# Minibinder substitutions against a LexA repressor DNA-binding domain-containing protein

The starting design is a 79-residue minibinder that lays its first and third helices against the target, a LexA repressor DNA-binding domain-containing protein. Every structure and every verdict on binding here comes from computation, not from experiment.

Target sequence: MREVQLSDVEVRVYEAVGALESRGQVPYPDLIAEEAGMDEEQVHPPLRSLTDKNLLHREDSPMSGLDFGPRWCARQMA

Starting design: SPFLRNKRRYMQLIVRLVAQDDAELARELRAVFDRFLAFEQRAPDPANFSEDDMRELRSIVNDFKPAMAEYKARRKARQ

Predicted complex (target, then binder):
């Protein structure tokens, strides 16, 4: 069992994903950025870091151009 | 399907947000959203998408993205 260290920015982004999910909204990067109070380009490094730390799971489109971007969730979708 | 449901939820939210600030742009986005709703009725299961279905969905997504970007730019400039 490990303790995960998170920066202030990582905490804000992680909480933004959770807030979107609790409201039934889809955690696309632009919605995550709005929720976290950040510009959209600013959310990608913490999203990548949180995914590397296994706190988020990135969901990609099966084909490029058929979606509005990747999504991040707190756990793998069923 | 979750794949289509997620897109529907996203597009619906964006249209609603734009309508609060820019009715003309909202009308443009709503027209694209209506195309998505018709598409979902005809092709509700992504596992059964034909090549034509993939092309149509790609077109819908591509038509929605520029209007989204325009809305975000206009909102930022007005604040």

Both binder helices meet a target loop carrying L66, D67 and F68. Helix 1 also runs past target G24, V26 and Y28 to the helical residues D30 and L31, while the far end of helix 3 faces the target's acidic D30, E34 and E40.

Each mutant is made from and compared with the parent, the best design so far. Substitutions are always in the binder.

## The contact faces of helices 1 and 3

Binder N6, in helix 1, rests against target V26. What does the aromatic substitution N6F do?

Result: It is predicted to be strongly deleterious. The mutant has no reliable placement on the target, so its contacts are unknown, but the ring may be too bulky here.

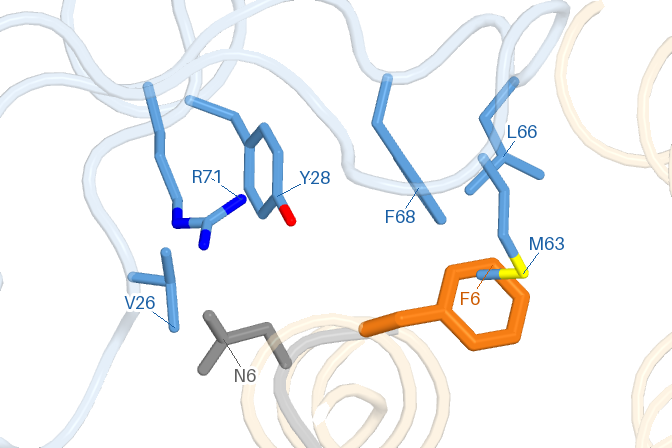
N6F near target V26, Y28 and L66, with the old side chain in gray, the new one in orange and target residues in blue. Only one of the repeated predictions is pictured each time, with dashes for its possible hydrogen bonds; the text follows the consensus of the predictions, so the two can differ.

In helix 3, F64 packs against target F68. How does F64I fare?

Result: The change is predicted to be neutral. Isoleucine still reaches F68, suggesting that this hydrophobic contact does not require a ring.

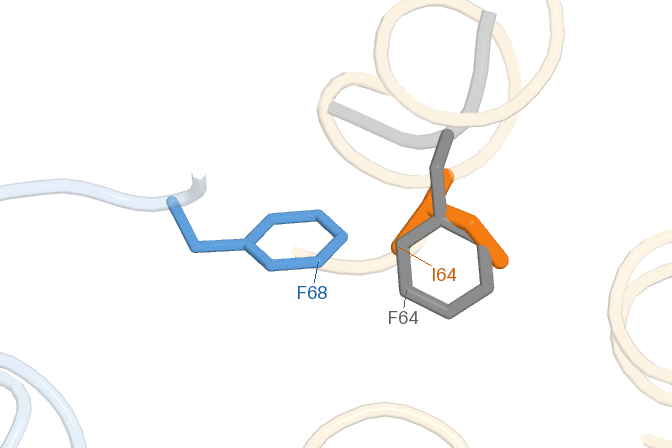
F64I beside target F68.

L13, in helix 1, touches target L31. What happens with the more polar L13H?

Result: This is also predicted to be neutral. Histidine keeps the L31 contact, so the site appears to tolerate some polarity.

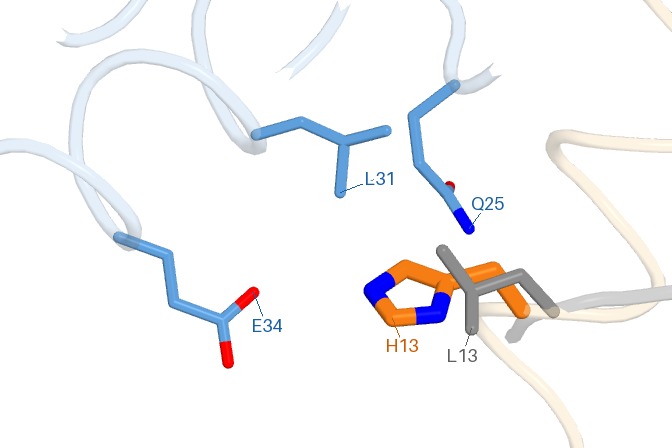
L13H with target Q25, L31 and E34.

L57, in helix 3, lies against target L66. Does moving its branch point with L57I matter?

Result: The prediction is neutral. I57 still meets L66, and although binder V61 loses its own contact with that leucine, there is no evident cost.

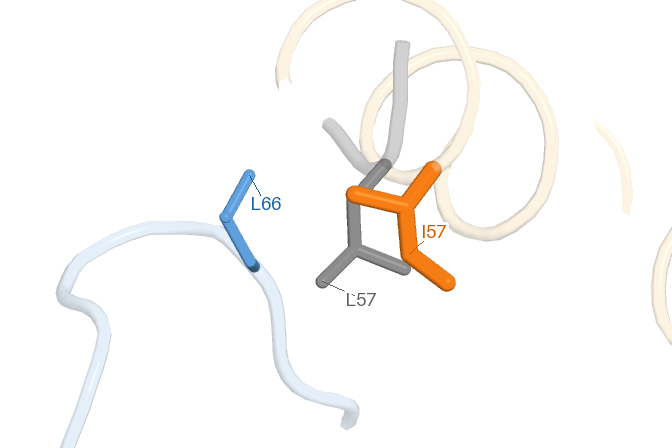
L57I beside target L66.

Back at binder N6, next to target V26, what is the effect of N6Y?

Result: Tyrosine is predicted to be strongly deleterious, and the complex cannot be modelled with confidence. With phenylalanine faring similarly, limited room is a plausible explanation.

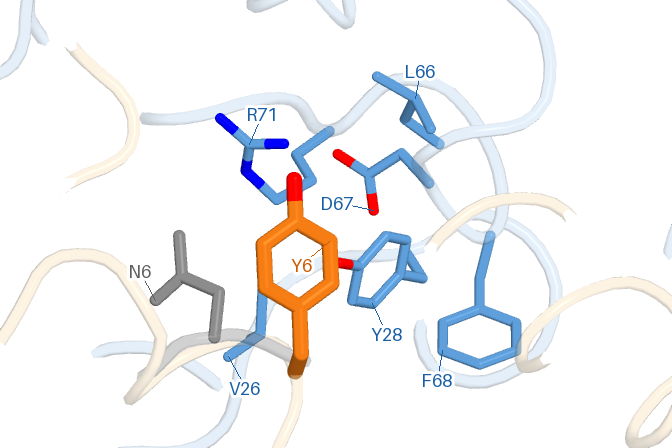
N6Y laid onto the parent's pose, near target V26, Y28 and L66.

Y10, in helix 1, sits among target Y28, D30, L31 and F68 and hydrogen-bonds to D30. What follows when Y10F removes its hydroxyl?

Result: The substitution is predicted to be deleterious, and the binder's position becomes uncertain. Since the ring remains, the likely cause is losing the hydroxyl's bond to D30.

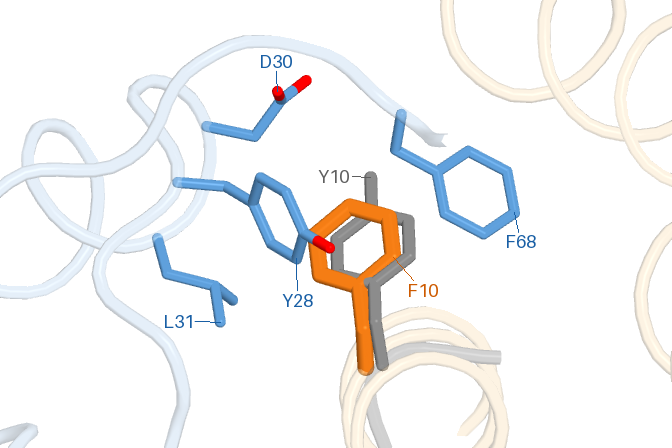
Y10F among target Y28, D30, L31 and F68.

One helical turn along, I14 makes no steady contact with the target. What does I14W do?

Result: It is predicted to be strongly beneficial, and this mutant becomes the parent. W14 lies against target D30, L31 and E34 and hydrogen-bonds to D30. Tryptophan probably suits the site because it spans the gap to the target helix and offers a ring NH to an acidic surface. Elsewhere, binder L13 gains contact with target Q25, while binder F3 loses target L66.

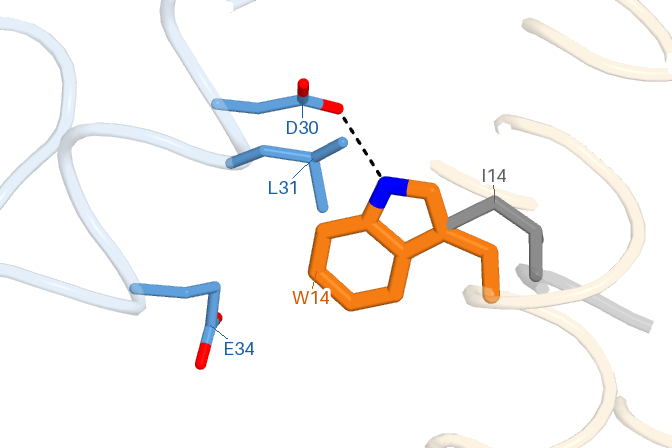
I14W with target D30, L31 and E34.

## Around the edges of the interface

P46, in a binder loop, only grazes target M63. How does P46V compare?

Result: Valine is predicted to be neutral. It too only brushes M63, so this position probably contributes little to the interface.

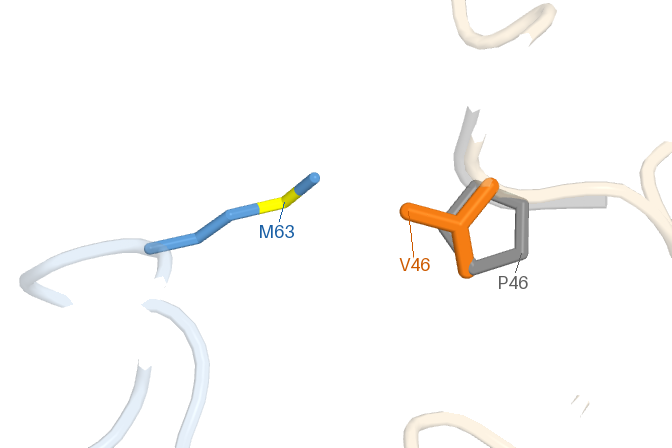
P46V near target M63.

In helix 1, N6 touches target V26, and R9 hydrogen-bonds to the backbone of target G24. What comes of shortening both with N6G+R9N?

Result: The pair is predicted to be beneficial and joins I14W in the parent. G6 hardly reaches V26, while N9 keeps the G24 bond and adds a backbone hydrogen bond with target Q25. Smaller residues may let the helix settle against this loop, though neither substitution can be credited alone.

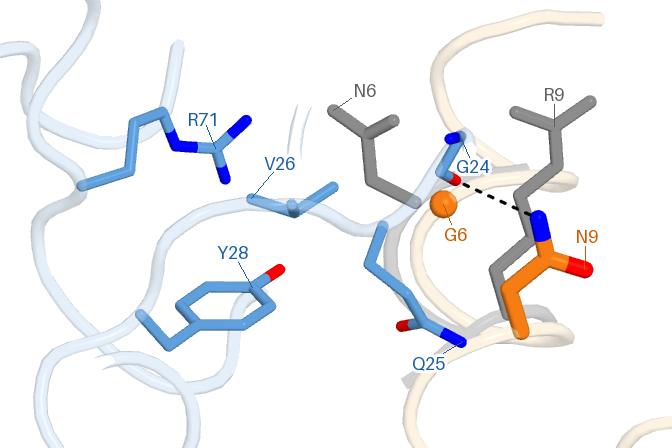
N6G+R9N with target G24, Q25 and V26.

R75, near the end of helix 3, forms a salt bridge with target E34. What is the effect of R75N?

Result: The mutant is predicted to be strongly deleterious. N75 has no steady partner on the target, and binder W14 also loses its contact with E34. Reaching this glutamate seems to take a length and positive charge that asparagine lacks.

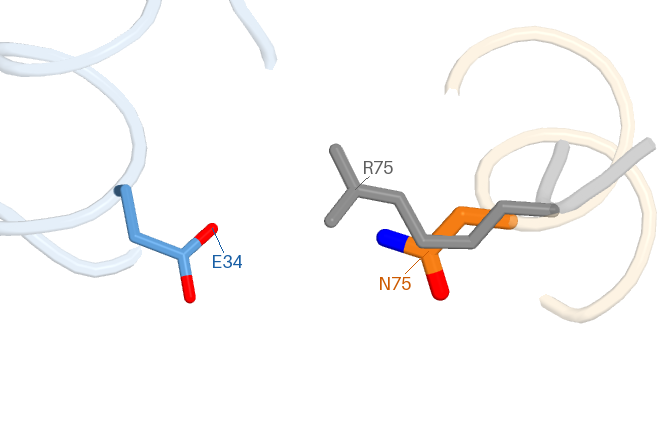
R75N opposite target E34.

Binder N9 bonds to target G24 and Q25, while M68 in helix 3 skims target D30. How does N9T+M68Y fare?

Result: Together they are predicted to be strongly deleterious. T9 loses the hydrogen bonds to the loop. Y68 gains one to D30, but binder K72 stops packing against that aspartate. Either site could be responsible, and a new hydrogen bond evidently does not guarantee a better prediction.

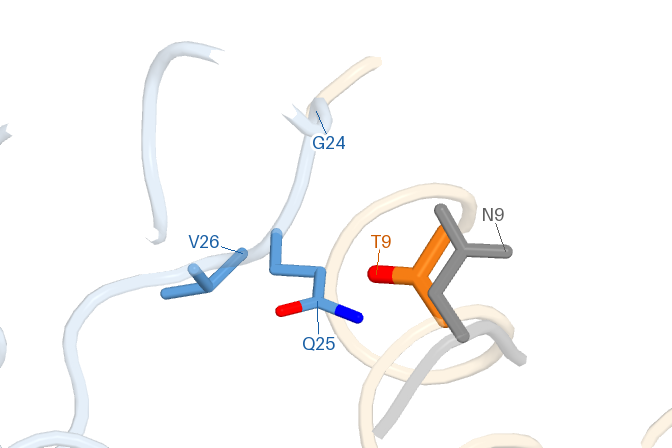
The N9T substitution with target G24, Q25 and V26.

R58, in helix 3, leans on target L66. What happens with R58W?

Result: The exchange is predicted to be neutral. W58 covers target G65 as well as L66, while binder K7 no longer packs against target D67. The gain and loss may offset each other.

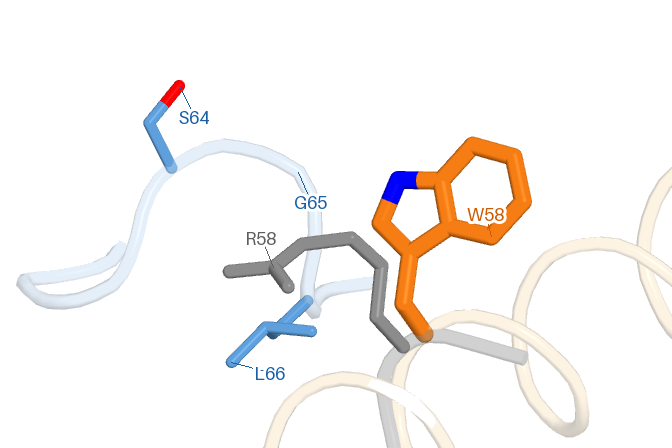
R58W with target S64, G65 and L66.

Binder N9 still hydrogen-bonds to target G24 and Q25 in the parent. What does the nonpolar N9L do?

Result: Leucine is predicted to be neutral, although it gives up those bonds and makes only glancing contact. The bonds therefore look dispensable. This hints that N6G and M68Y mattered in their respective pairs, but neither is tested alone.

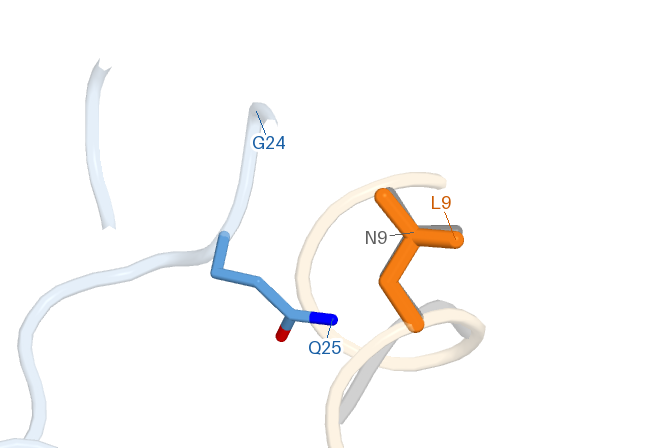
N9L beside target G24 and Q25.

## The target's L66 loop and acidic patch

V61, in helix 3, nestles against target L66 and F68. How does V61W fare?

Result: It is predicted to be strongly deleterious. W61 keeps those contacts and hydrogen-bonds to the L66 backbone, while binder F3 and F49 pick up target L66 and M63, respectively. However, binder K65 loses a hydrogen bond to the backbone of target D67. The contacts alone do not explain so large a penalty; the bulky ring may strain the fit.

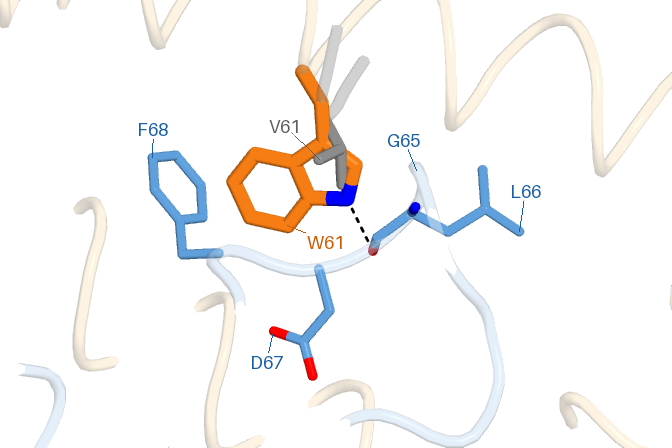
V61W with target G65, L66, D67 and F68.

M11, in helix 1, touches target F68, and binder V61 touches target L66 and F68. What is the effect of M11Q+V61L?

Result: The combination is predicted to be neutral. Q11 stays against F68, L61 adds target D67 to valine's contacts, and binder M54 gains target L66. A modest enlargement at position 61 appears acceptable, at least alongside M11Q.

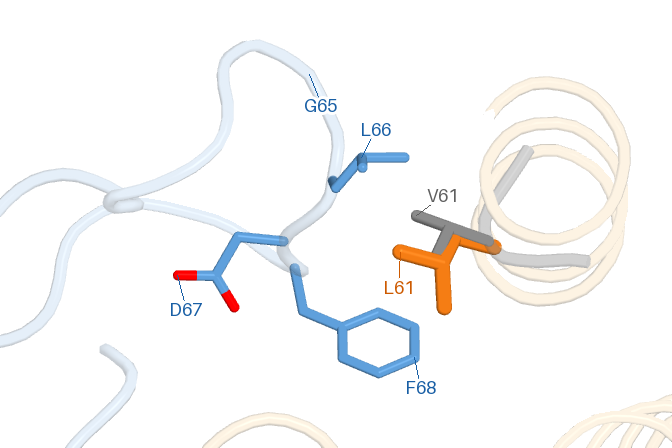
The V61L substitution with target G65, L66, D67 and F68.

K72, in helix 3, forms salt bridges with target D30 and E40. What follows from reversing its charge with K72E?

Result: The reversal is predicted to be deleterious. E72 makes no lasting contact with the target, probably because the acidic residues that attract lysine repel glutamate.

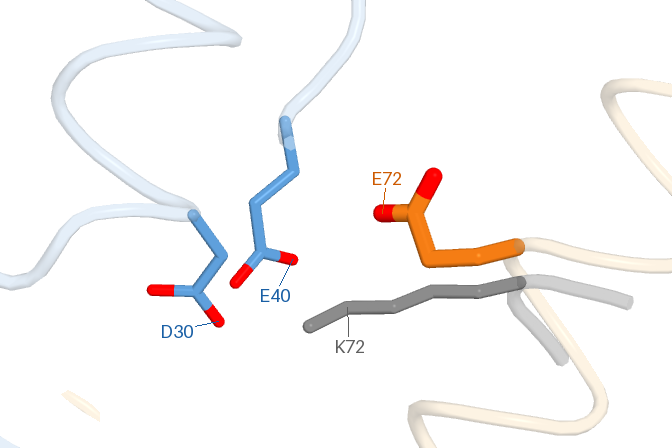
K72E opposite target D30 and E40.

K7, in helix 1, hydrogen-bonds to the backbone of target L66, lies against D67 and F68, and forms a salt bridge with D67. What does K7N do?

Result: Asparagine is predicted to be beneficial, and K7N is carried into the parent. N7 retains the backbone bond and the D67 packing, without the salt bridge or the F68 contact. Binder F3 gains target L66 and D67, and binder F49 gains target M63, so the shorter side chain may let its neighbors approach the loop. Binder K65 loses its bond to the D67 backbone here too, which argues against that loss alone explaining V61W.

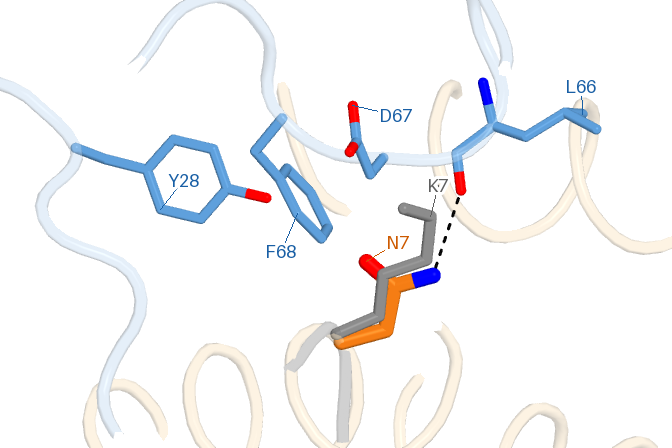
K7N with target Y28, L66, D67 and F68.

F49, in a binder loop, now rests on target M63. Does the larger ring of F49W make a difference?

Result: It is predicted to be neutral. W49 meets the same methionine, and its extra surface finds no new partner.

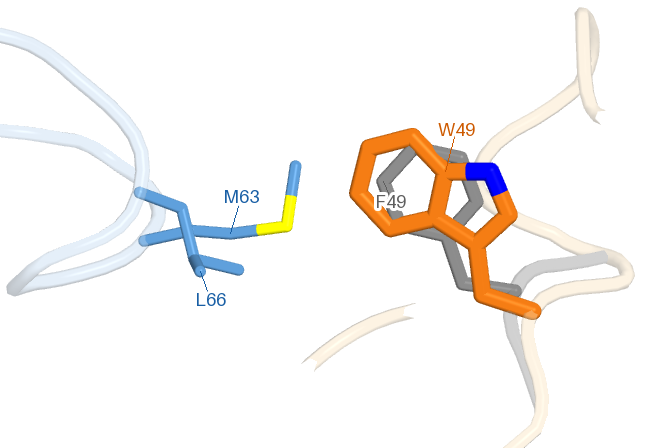
F49W near target M63 and L66.

Binder Y10 contacts target Y28, L31 and F68 and bonds to D30, while binder R58 touches target L66. How does Y10E+R58F fare?

Result: This mutant is predicted to be strongly deleterious, with no dependable model of the complex. Y10E is the likelier cause, since it removes the ring and would put a negative charge beside D30, whereas position 58 has already tolerated an aromatic residue. The pair does not isolate either effect.

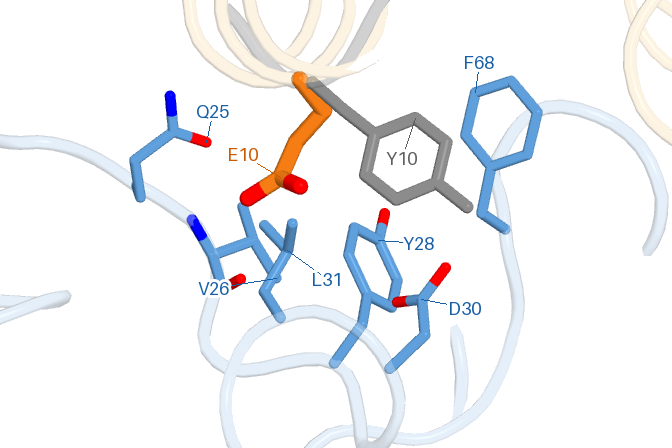
The Y10E substitution, laid onto the parent's pose, among target Y28, D30, L31 and F68.

## What the target wants from a binder

The best design of the series is N6G+K7N+R9N+I14W. Its interface is modelled with confidence, and the combination is predicted to be strongly beneficial relative to the start.

Final design: SPFLRGNRNYMQLWVRLVAQDDAELARELRAVFDRFLAFEQRAPDPANFSEDDMRELRSIVNDFKPAMAEYKARRKARQ

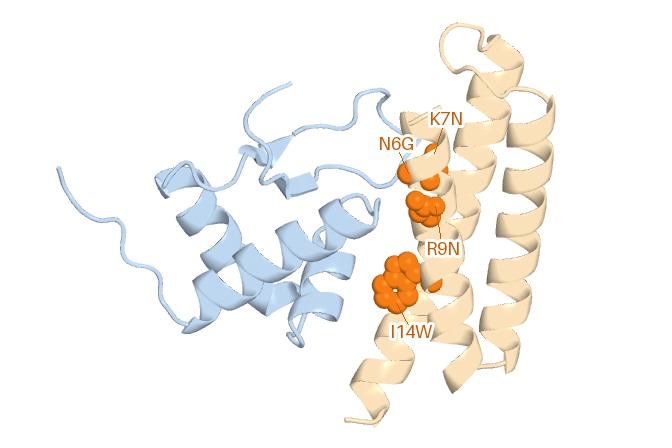
The final complex, with the target in pale blue, the binder in pale orange and side chains that differ from the start as orange spheres.

The predictions favor aromatic hydrogen-bond donors against target D30 and L31: tyrosine at binder position 10 and tryptophan at 14. They also favor long, positively charged side chains at binder positions 72 and 75, facing target D30, E40 and E34. In the final model, binder K76 extends this pattern to target E41, though it is untested.

Along the target loop, the preferred design surrounds L66 and F68 with largely hydrophobic packing, including binder F3, L57, V61 and F64. At binder position 7, a short amide that bonds to the target backbone ranks above lysine and its salt bridge. Position 6 appears best kept small, and position 61 modest in size. Positions 9, 13, 46, 49, 57, 58 and 64 each accept a single substitution with little predicted change.

The predictions argue against aromatic rings at binder position 6, tryptophan at 61, removing the Y10 hydroxyl, the N9T+M68Y pair, and giving up the positive charges that face the acidic patch.